# A nanobody against a HicB family antitoxin

The target is a bacterial antitoxin of the HicB family, or possibly one domain of it. The site lies along a helix rich in glutamate and aromatic side chains, beside a short loop and strand.

Target sequence: MKNSIDKYTYRIEWSEDDQCHVARCLEFPSLAAHGDTIEEALREIEYVVAESVKWMQEEGEAAPEPLGLKKFKGHLTLRIPPEKHRDLAIRCAEEGISLNRFILSRLAT

Starting nanobody, 115 residues: QLQLVESGGGLVQAGGSMRLSCAASRNISSALVGWHRQAPGKQRELVAKILAGMTGYADSVKGRFTISRDNTKNTVYLQMNSLKVEDTAVYYCAAEGGLLPGTYWGQGTQVTVSS

Predicted structure:
Amino acid sequence: MKNSIDKYTYRIEWSEDDQCHVARCLEFPSLAAHGDTIEEALREIEYVVAESVKWMQEEGEAAPEPLGLKKFKGHLTLRIPPEKHRDLAIRCAEEGISLNRFILSRLAT
Amino acid sequence: QLQLVESGGGLVQAGGSMRLSCAASRNISSALVGWHRQAPGKQRELVAKILAGMTGYADSVKGRFTISRDNTKNTVYLQMNSLKVEDTAVYYCAAEGGLLPGTYWGQGTQVTVSS
Repeated sequence: MKNSIDKYTYRIEWSEDDQCHVARCLEFPSLAAHGDTIEEALREIEYVVAESVKWMQEEGEAAPEPLGLKKFKGHLTLRIPPEKHRDLAIRCAEEGISLNRFILSRLAT
Repeated sequence: QLQLVESGGGLVQAGGSMRLSCAASRNISSALVGWHRQAPGKQRELVAKILAGMTGYADSVKGRFTISRDNTKNTVYLQMNSLKVEDTAVYYCAAEGGLLPGTYWGQGTQVTVSS
């Protein structure tokens, strides 16, 4: 079974500083690769990711789960400064809504 | 074609240190680069490898050798400390990558450790 690196999330962007395309894999944030074309950059990042997964397996480590396959339940925990927490509580009371609904109304789309 | 040129070898006394360099003719920042060595009468063995920020070492050199990369110079280094007579060998640099059709090897540099 080949490694499922095809299911990882890749981004390819032009770098003016490097005068080339830079490819990154979100599941491996420290990895980057370069190419003169988008296709070359993709091939290089796929190589680096594939070899990294193989290396991790040889070491007995689990490779990251692809973000596109993760099941998100929509639950998260925020840690914020106490004064911001108080401000949110007051605003929610003024508007008559839950903290969750207030925060949702502020998320950008 | 990718060309790899090793340098930095020579004669050193046991317990000493030496740094090898592997200069590449092209960008190898995404390549899997390894240092291999071949002692007289023995098979070539992997000593150290580097891929991006990951490094690996043969058990015989762990704690004594360090592989590193300078992408601005397209160069990979092998720092060898606490050298032993058993480290005497020809050291080869090898590279492979997604845009390389195969494994490329340098010509080798001799390291001789005297007692």

All structures and binding outcomes here come from computation, and none has been measured. Numbering is sequential along each chain rather than by an antibody scheme.

In the starting model, the binder's CDR1 and CDR3 loops meet the target around Glu44 and Tyr47, while CDR2 lies farther along the helix, around Trp55. Each trial alters the parent, meaning the best design so far, and changes carry forward only when the variant beats it.

## CDR3 and the acidic end of the helix

Trial 1 makes the change L99D. The binder's Leu99 rests against target Glu40, Arg43 and Glu44, and its backbone hydrogen bonds to Glu44. With L99D, affinity for the target will probably fall steeply. No reliable bound arrangement emerges, plausibly because aspartate gives up nonpolar surface and brings negative charge close to the glutamates.

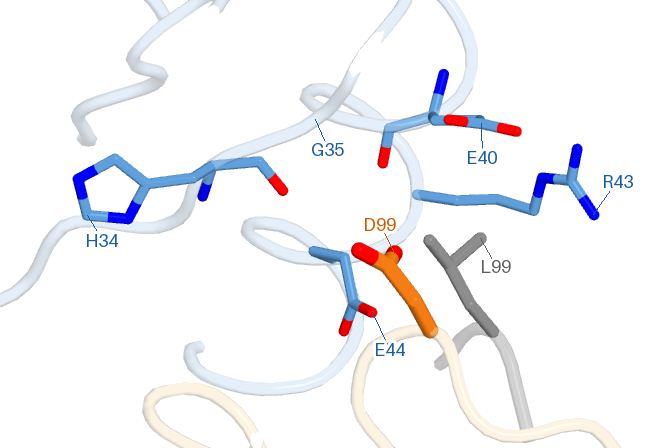
L99D laid onto the parent's pose near target Glu40, Arg43 and Glu44, with the old side chain gray, the new orange and target residues blue. These views use one predicted model apiece and draw its polar contacts as dashes; the text counts only contacts that most of the models share.

## The loops along the helix face

Trial 2 combines S30K, K49R, L51Y and G98D. Binder Ser30 and the Gly98 backbone meet target Glu44. Lys49 lies against target Trp55 and forms a salt bridge with Glu58, while Leu51 covers target Val48, Glu51 and Trp55. The predicted verdict is that the set strongly destabilizes binding. The variant cannot be placed with confidence; crowding is possible, since every new side chain is larger.

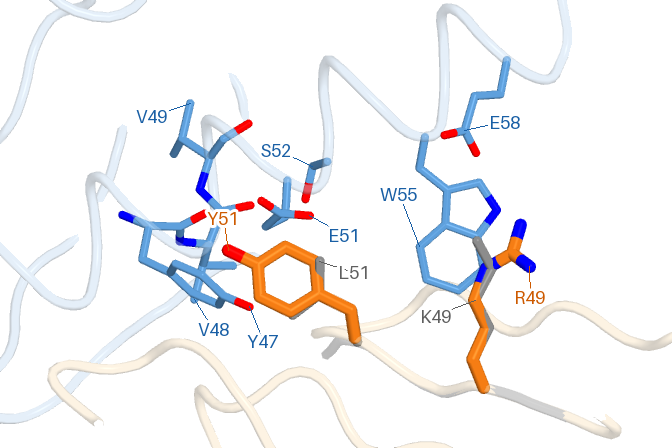
L51Y and K49R laid onto the parent's pose near target Val48, Glu51, Trp55 and Glu58.

Trial 3 introduces L32Y, A52F, E96D and P101D. Binder Leu32 and the Glu96 backbone engage target Tyr47, Ala52 grazes target Leu31, and Pro101 has no lasting contact. Computed affinity shows a large decline from the parent. Without a dependable complex, we cannot separate the effect of added aromatic bulk from that of the aspartates.

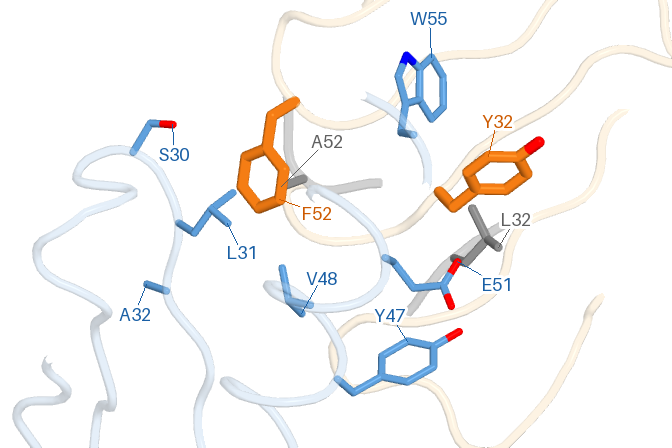
A52F and L32Y with target Leu31, Tyr47, Val48 and Trp55.

Trial 4 pairs L51F with G56A. Binder Leu51 sits on target Val48, Glu51 and Trp55, and Gly56 just reaches that tryptophan. Bearing these changes, the binder is predicted to bind much less strongly. Its position becomes uncertain. A rigid ring may fit the leucine's space poorly, although the alanine could contribute.

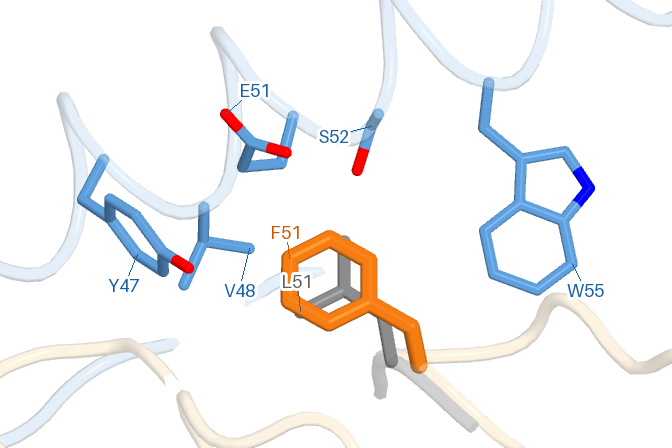
L51F with target Val48, Glu51 and Trp55.

Trial 5 makes K49R, A52Q, E96S and L99Y. In CDR2, Lys49 meets target Trp55 and Glu58, and Ala52 brushes target Leu31. In CDR3, the Glu96 backbone bonds to target Tyr47, and Leu99 lies on target Glu40, Arg43 and Glu44. Carrying these changes, the binder is expected to attach more firmly, and it becomes the parent.

Arg49 and Ser96 preserve their predecessors' contacts, and Tyr99 keeps those with target Glu44. Gln52 now lies against target Leu31 and Val48 and hydrogen bonds to the Ala32 backbone. That longer reach may help, as may removing a negative charge near an acidic helix, but no change is tested alone.

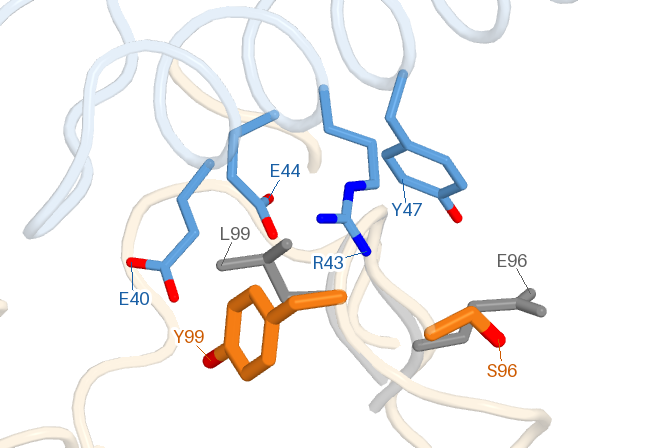
L99Y and E96S with target Glu40, Arg43, Glu44 and Tyr47.

Trial 6 combines T55S, G56A, G97P and Y99V. Binder Thr55 and Gly56 skim target Trp55, Gly97 skims target Glu44 and Tyr47, and Tyr99 holds that same glutamate. One would expect this variant to bind more weakly than the parent. Ala56 gains packing against target Trp55, but binder positions 98 and 99 lose their backbone bonds to Glu44, and Leu32 leaves target Tyr47. Proline or valine may be distorting CDR3.

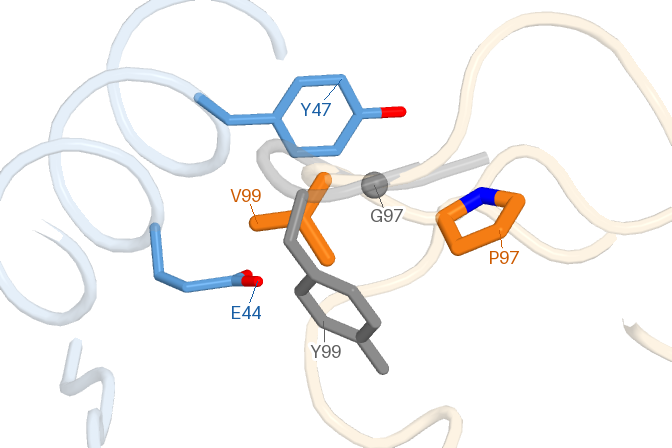
Y99V and G97P with target Glu44 and Tyr47.

## The two ends of the helical site

Trial 7 tests R49Y alone. Binder Arg49 lies along target Trp55 and pairs with Glu58. With R49Y, affinity will probably drop sharply. The model finds no convincing complex. Tyrosine could in principle pack against tryptophan, but it cannot form a salt bridge, so the lost positive charge is a likely cause.

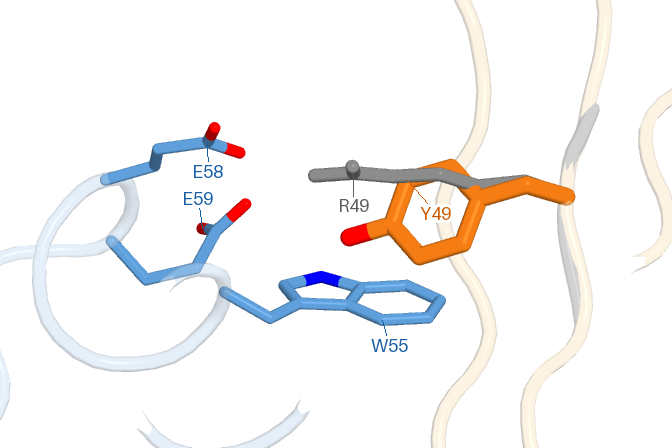
R49Y laid onto the parent's pose near target Trp55, Glu58 and Glu59.

Trial 8 pairs M54V with Y99R. Binder Met54 covers target Ser52 and Trp55, while Tyr99 contacts target Glu44. The computed verdict is a severe destabilization of binding. No trustworthy contacts can be read. Valine may be too short to replace methionine, or arginine may disturb CDR3.

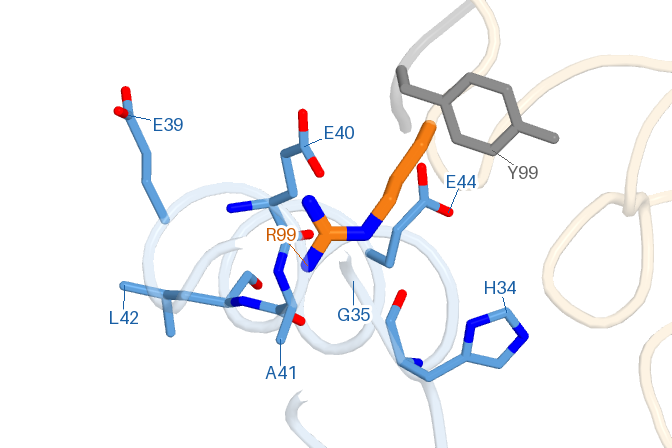
Y99R laid onto the parent's pose near target His34, Glu40 and Glu44.

Trial 9 pairs M54L with Y99R, replacing the same partners of target Ser52, Trp55 and Glu44. Predicted affinity again declines far below the parent's, and placement is again unresolved. Leucine's extra length brings no rescue, so either the shared arginine or the loss of flexible methionine could be responsible.

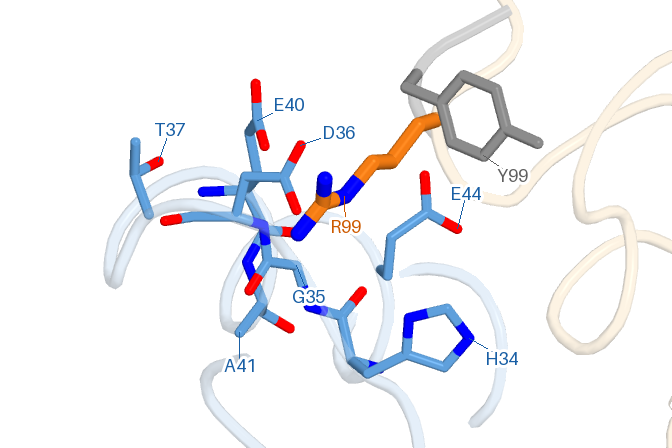
Y99R laid onto the parent's pose near target His34, Asp36, Glu40 and Glu44.

## The CDR3 glycines

Trial 10 makes G98K. Binder Gly98 hydrogen bonds through its backbone to target Glu44. Bearing this change, the binder is modelled as binding far less strongly.

Lys98 settles against target Tyr47, while binder Leu32 loses that ring and Tyr99 loses its backbone bond to target Glu44. New contacts, from binder Ser30 to target Glu44 and from Leu32 to target Trp55, do not compensate. A side chain here seems to disrupt the loop's fit even when its charge complements the surface.

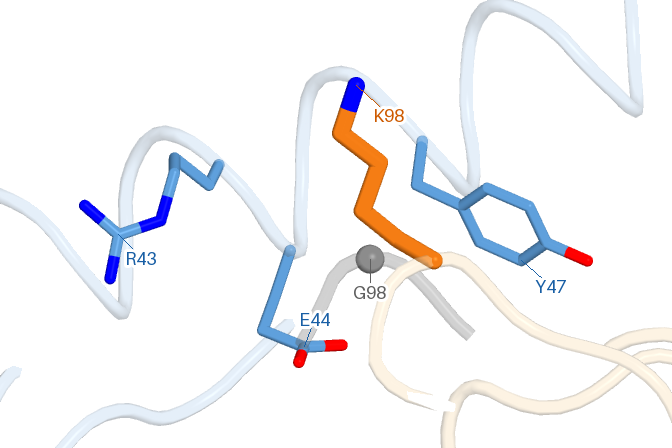
G98K with target Arg43, Glu44 and Tyr47.

Trial 11 makes G97S next door. Binder Gly97 has only glancing contact with target Glu44 and Tyr47. Carrying G97S, the binder is predicted to attach more firmly, and the change is kept.

Ser97 itself remains peripheral. Elsewhere, binder Ser30 gains a hydrogen bond to target Glu44, and Leu32 reaches target Trp55. Both gains also appear in trial 10, but here they come without the losses. Serine, being less flexible than glycine, may steady the loop.

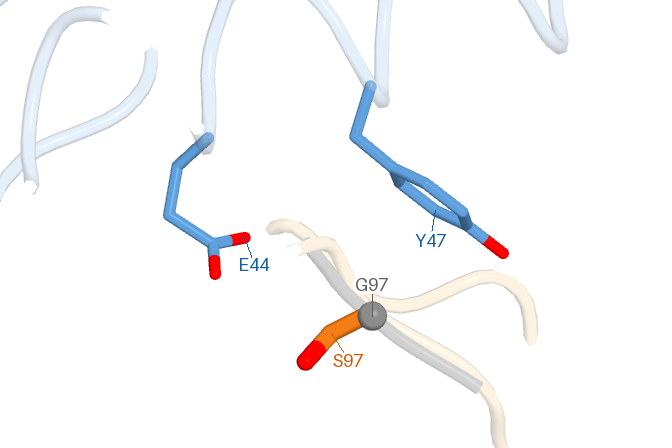
G97S with target Glu44 and Tyr47.

## CDR2 and its neighbouring loops

Trial 12 combines S30G and L51V. Binder Ser30 hydrogen bonds to target Glu44, and Leu51 fits against target Val48, Glu51 and Trp55. One would expect the variant to bind much more weakly than the parent. It has no well-defined bound position. Both changes remove material, so the missing hydroxyl, the shorter hydrophobic reach or both may matter.

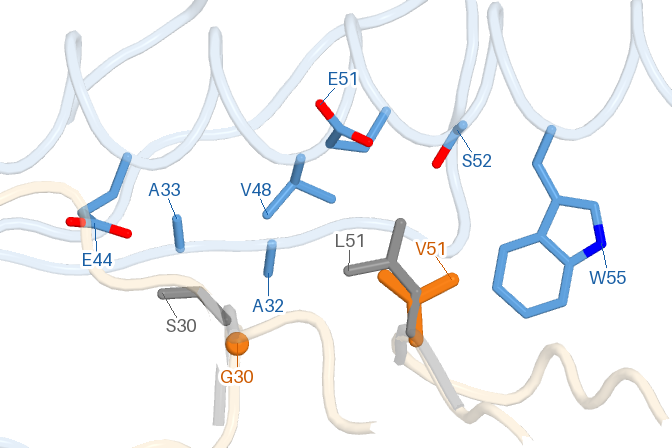
L51V and S30G laid onto the parent's pose near target Glu44, Val48, Glu51 and Trp55.

Trial 13 introduces S29G, R49G, T55N and S96T. Binder Ser29 and Thr55 lightly touch target His34 and Trp55, respectively. Arg49 engages target Trp55 and Glu58, and the Ser96 backbone bonds to target Tyr47. With this set, affinity will probably decrease greatly. No credible complex results. Losing the charge at 49 is a reasonable suspect given trial 7, though it is not isolated here.

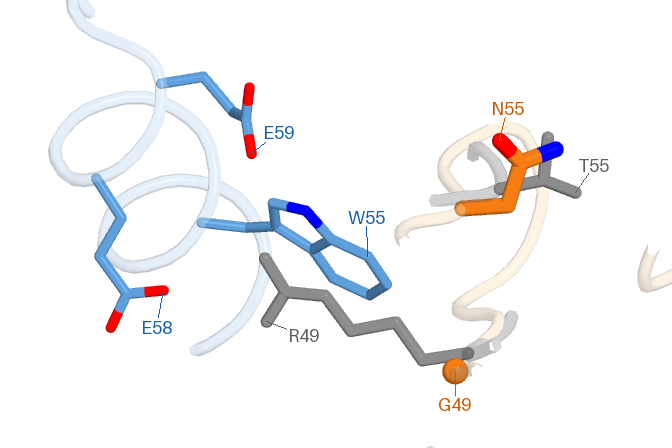
R49G and T55N with target Trp55, Glu58 and Glu59.

Trial 14 makes Q52V, M54F, S97F and Y99R. Binder Gln52 meets target Leu31, Ala32 and Val48, and Met54 covers target Ser52 and Trp55. Ser97 grazes target Glu44 and Tyr47, while Tyr99 contacts target Glu40 and Glu44. The predicted verdict is strongly destabilizing for binding.

Phe54 additionally reaches target Met56, Arg99 forms a salt bridge with target Glu44, and binder Ser30 meets target Ala33, while Phe97 stays marginal. Val52 keeps its packing but loses the bond to the target's Ala32 backbone. That loss may matter, but the contacts hardly explain so large a decline.

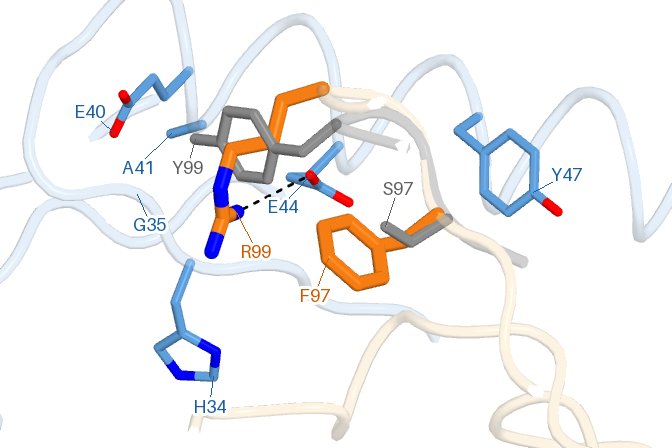
Y99R and S97F with target His34, Glu40, Glu44 and Tyr47.

Trial 15 tests L51I, exchanging the leucine on target Val48, Glu51 and Trp55 for its isomer. Computed affinity shows a steep decline from the parent. Ile51 retains those partners and even adds target Tyr47, so the contacts do not account for the result. Branching closer to the backbone may strain the fit, which would suggest that shape matters here beyond hydrophobicity.

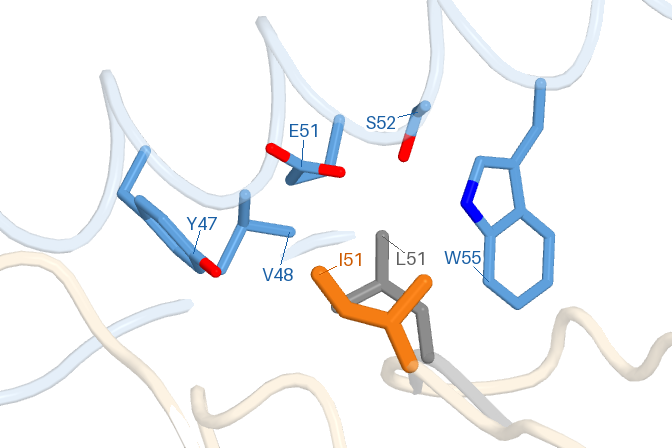
L51I with target Tyr47, Val48, Glu51 and Trp55.

Trial 16 combines S30K, T55L, G56W and G98M. Binder Ser30 and the Gly98 backbone hydrogen bond to target Glu44, while Thr55 and Gly56 border target Trp55. Bearing these changes, the binder is expected to bind far less strongly. Its placement is unreliable. Bulk at 98 may interfere as in trial 10, but the other positions also grow.

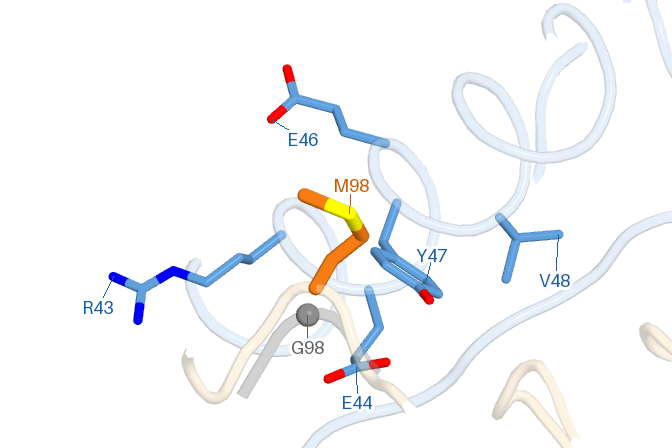
G98M laid onto the parent's pose near target Arg43, Glu44 and Tyr47.

## Charges and hydrogen bonds across the site

Trial 17 pairs R49K with L100E. Binder Arg49 contacts target Trp55 and Glu58, whereas Leu100 has no persistent partner. Carrying the pair, the binder is predicted to attach more firmly, and both changes pass into the parent.

Lys49 keeps the packing and salt bridge, Glu100 makes no steady contact either, and binder Ser30 gains packing against target Glu44. These modest differences leave the cause unclear, and neither change can take sole credit.

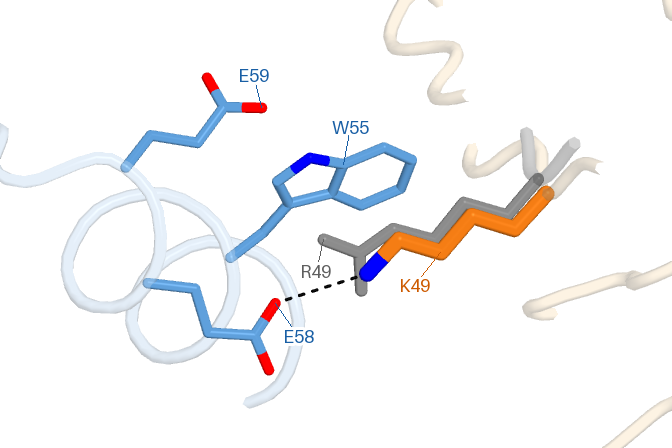
R49K with target Trp55, Glu58 and Glu59.

Trial 18 introduces L51G, S96T, G98D and Y99F. In this parent, Leu51 rests on target Glu51 and Trp55. Hydrogen bonds join Ser96 to target Tyr47, the Gly98 backbone to target Arg43 and Glu44, and Tyr99 to target Glu44 and the His34 backbone. One would expect the variant to bind far more weakly. No secure arrangement is found. Glycine removes packing, phenylalanine lacks tyrosine's hydroxyl, and aspartate would face a glutamate, so several causes are plausible.

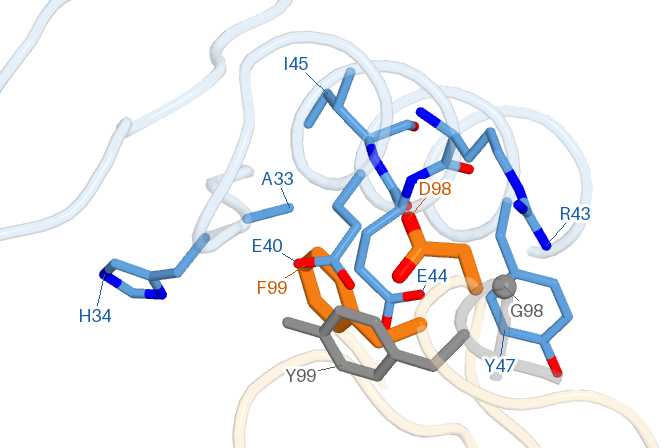
G98D and Y99F laid onto the parent's pose near target His34, Arg43, Glu44 and Tyr47.

Trial 19 pairs K49N with Q52L. Binder Lys49 meets target Trp55 and Glu58, while Gln52 touches target Leu31 and Val48 and bonds to the Ala32 backbone. With these changes, affinity will probably fall a long way. Both new residues retain the packing, but the salt bridge and hydrogen bond disappear, suggesting that at least one of these polar links is important.

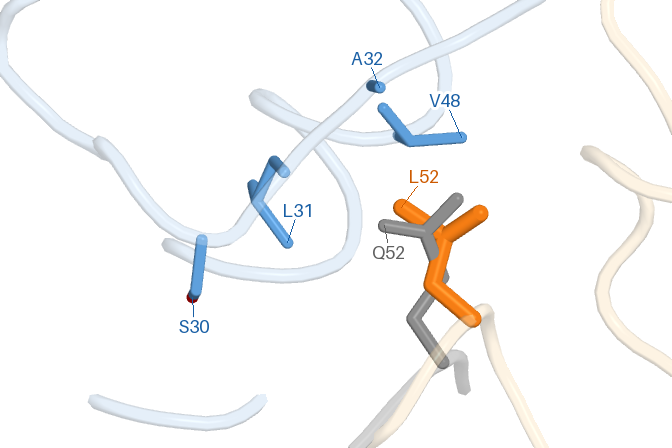
Q52L with target Ser30, Leu31, Ala32 and Val48.

## The whole interface

The best design comes from trial 17. It carries A52Q, E96S, G97S, L99Y and L100E, with position 49 back at lysine. It is predicted to bind far better than the starting nanobody, although its modelled interface is only moderately certain.

Final sequence: QLQLVESGGGLVQAGGSMRLSCAASRNISSALVGWHRQAPGKQRELVAKILQGMTGYADSVKGRFTISRDNTKNTVYLQMNSLKVEDTAVYYCAASSGYEPGTYWGQGTQVTVSS

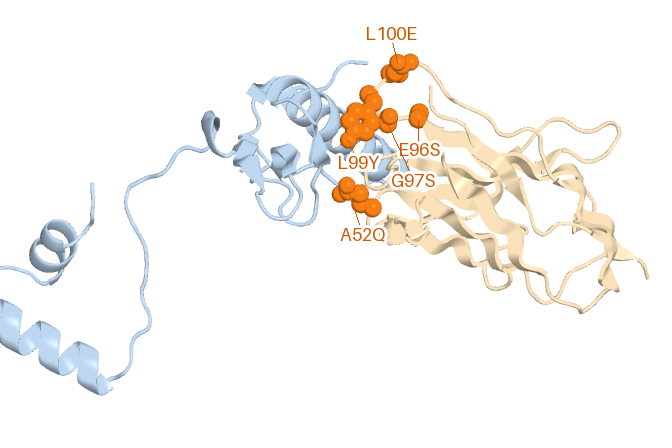
The final complex, with the target pale blue, the binder pale orange and side chains that differ from the start as orange spheres.

In CDR2, the predictions favor lysine or arginine at 49, lying along target Trp55 and pairing with Glu58. They favor leucine at 51 and, less certainly, methionine at 54 around the same tryptophan. Glutamine at 52 offers both packing and a hydrogen bond to the target's Ala32 backbone.

Around target Glu44 and Tyr47, they favor small residues that permit close hydrogen bonding: binder Ser30, Ser96 and Gly98, supported by Ser97. Binder Leu32 covers target Tyr47, and Tyr99 links target Glu44 to the strand at His34.

The clearest things to avoid, each predicted from a single change, are tyrosine at 49, isoleucine at 51, lysine at 98 and aspartate at 99. The combined changes suggest wider caution about removing the charge at 49 or replacing Leu51 or Gly98. Although the site is acidic, no variant that adds lysine or arginine near target Glu44 is favored, so the predictions point to close shape fit and well-placed hydrogen bonds at that end of the helix.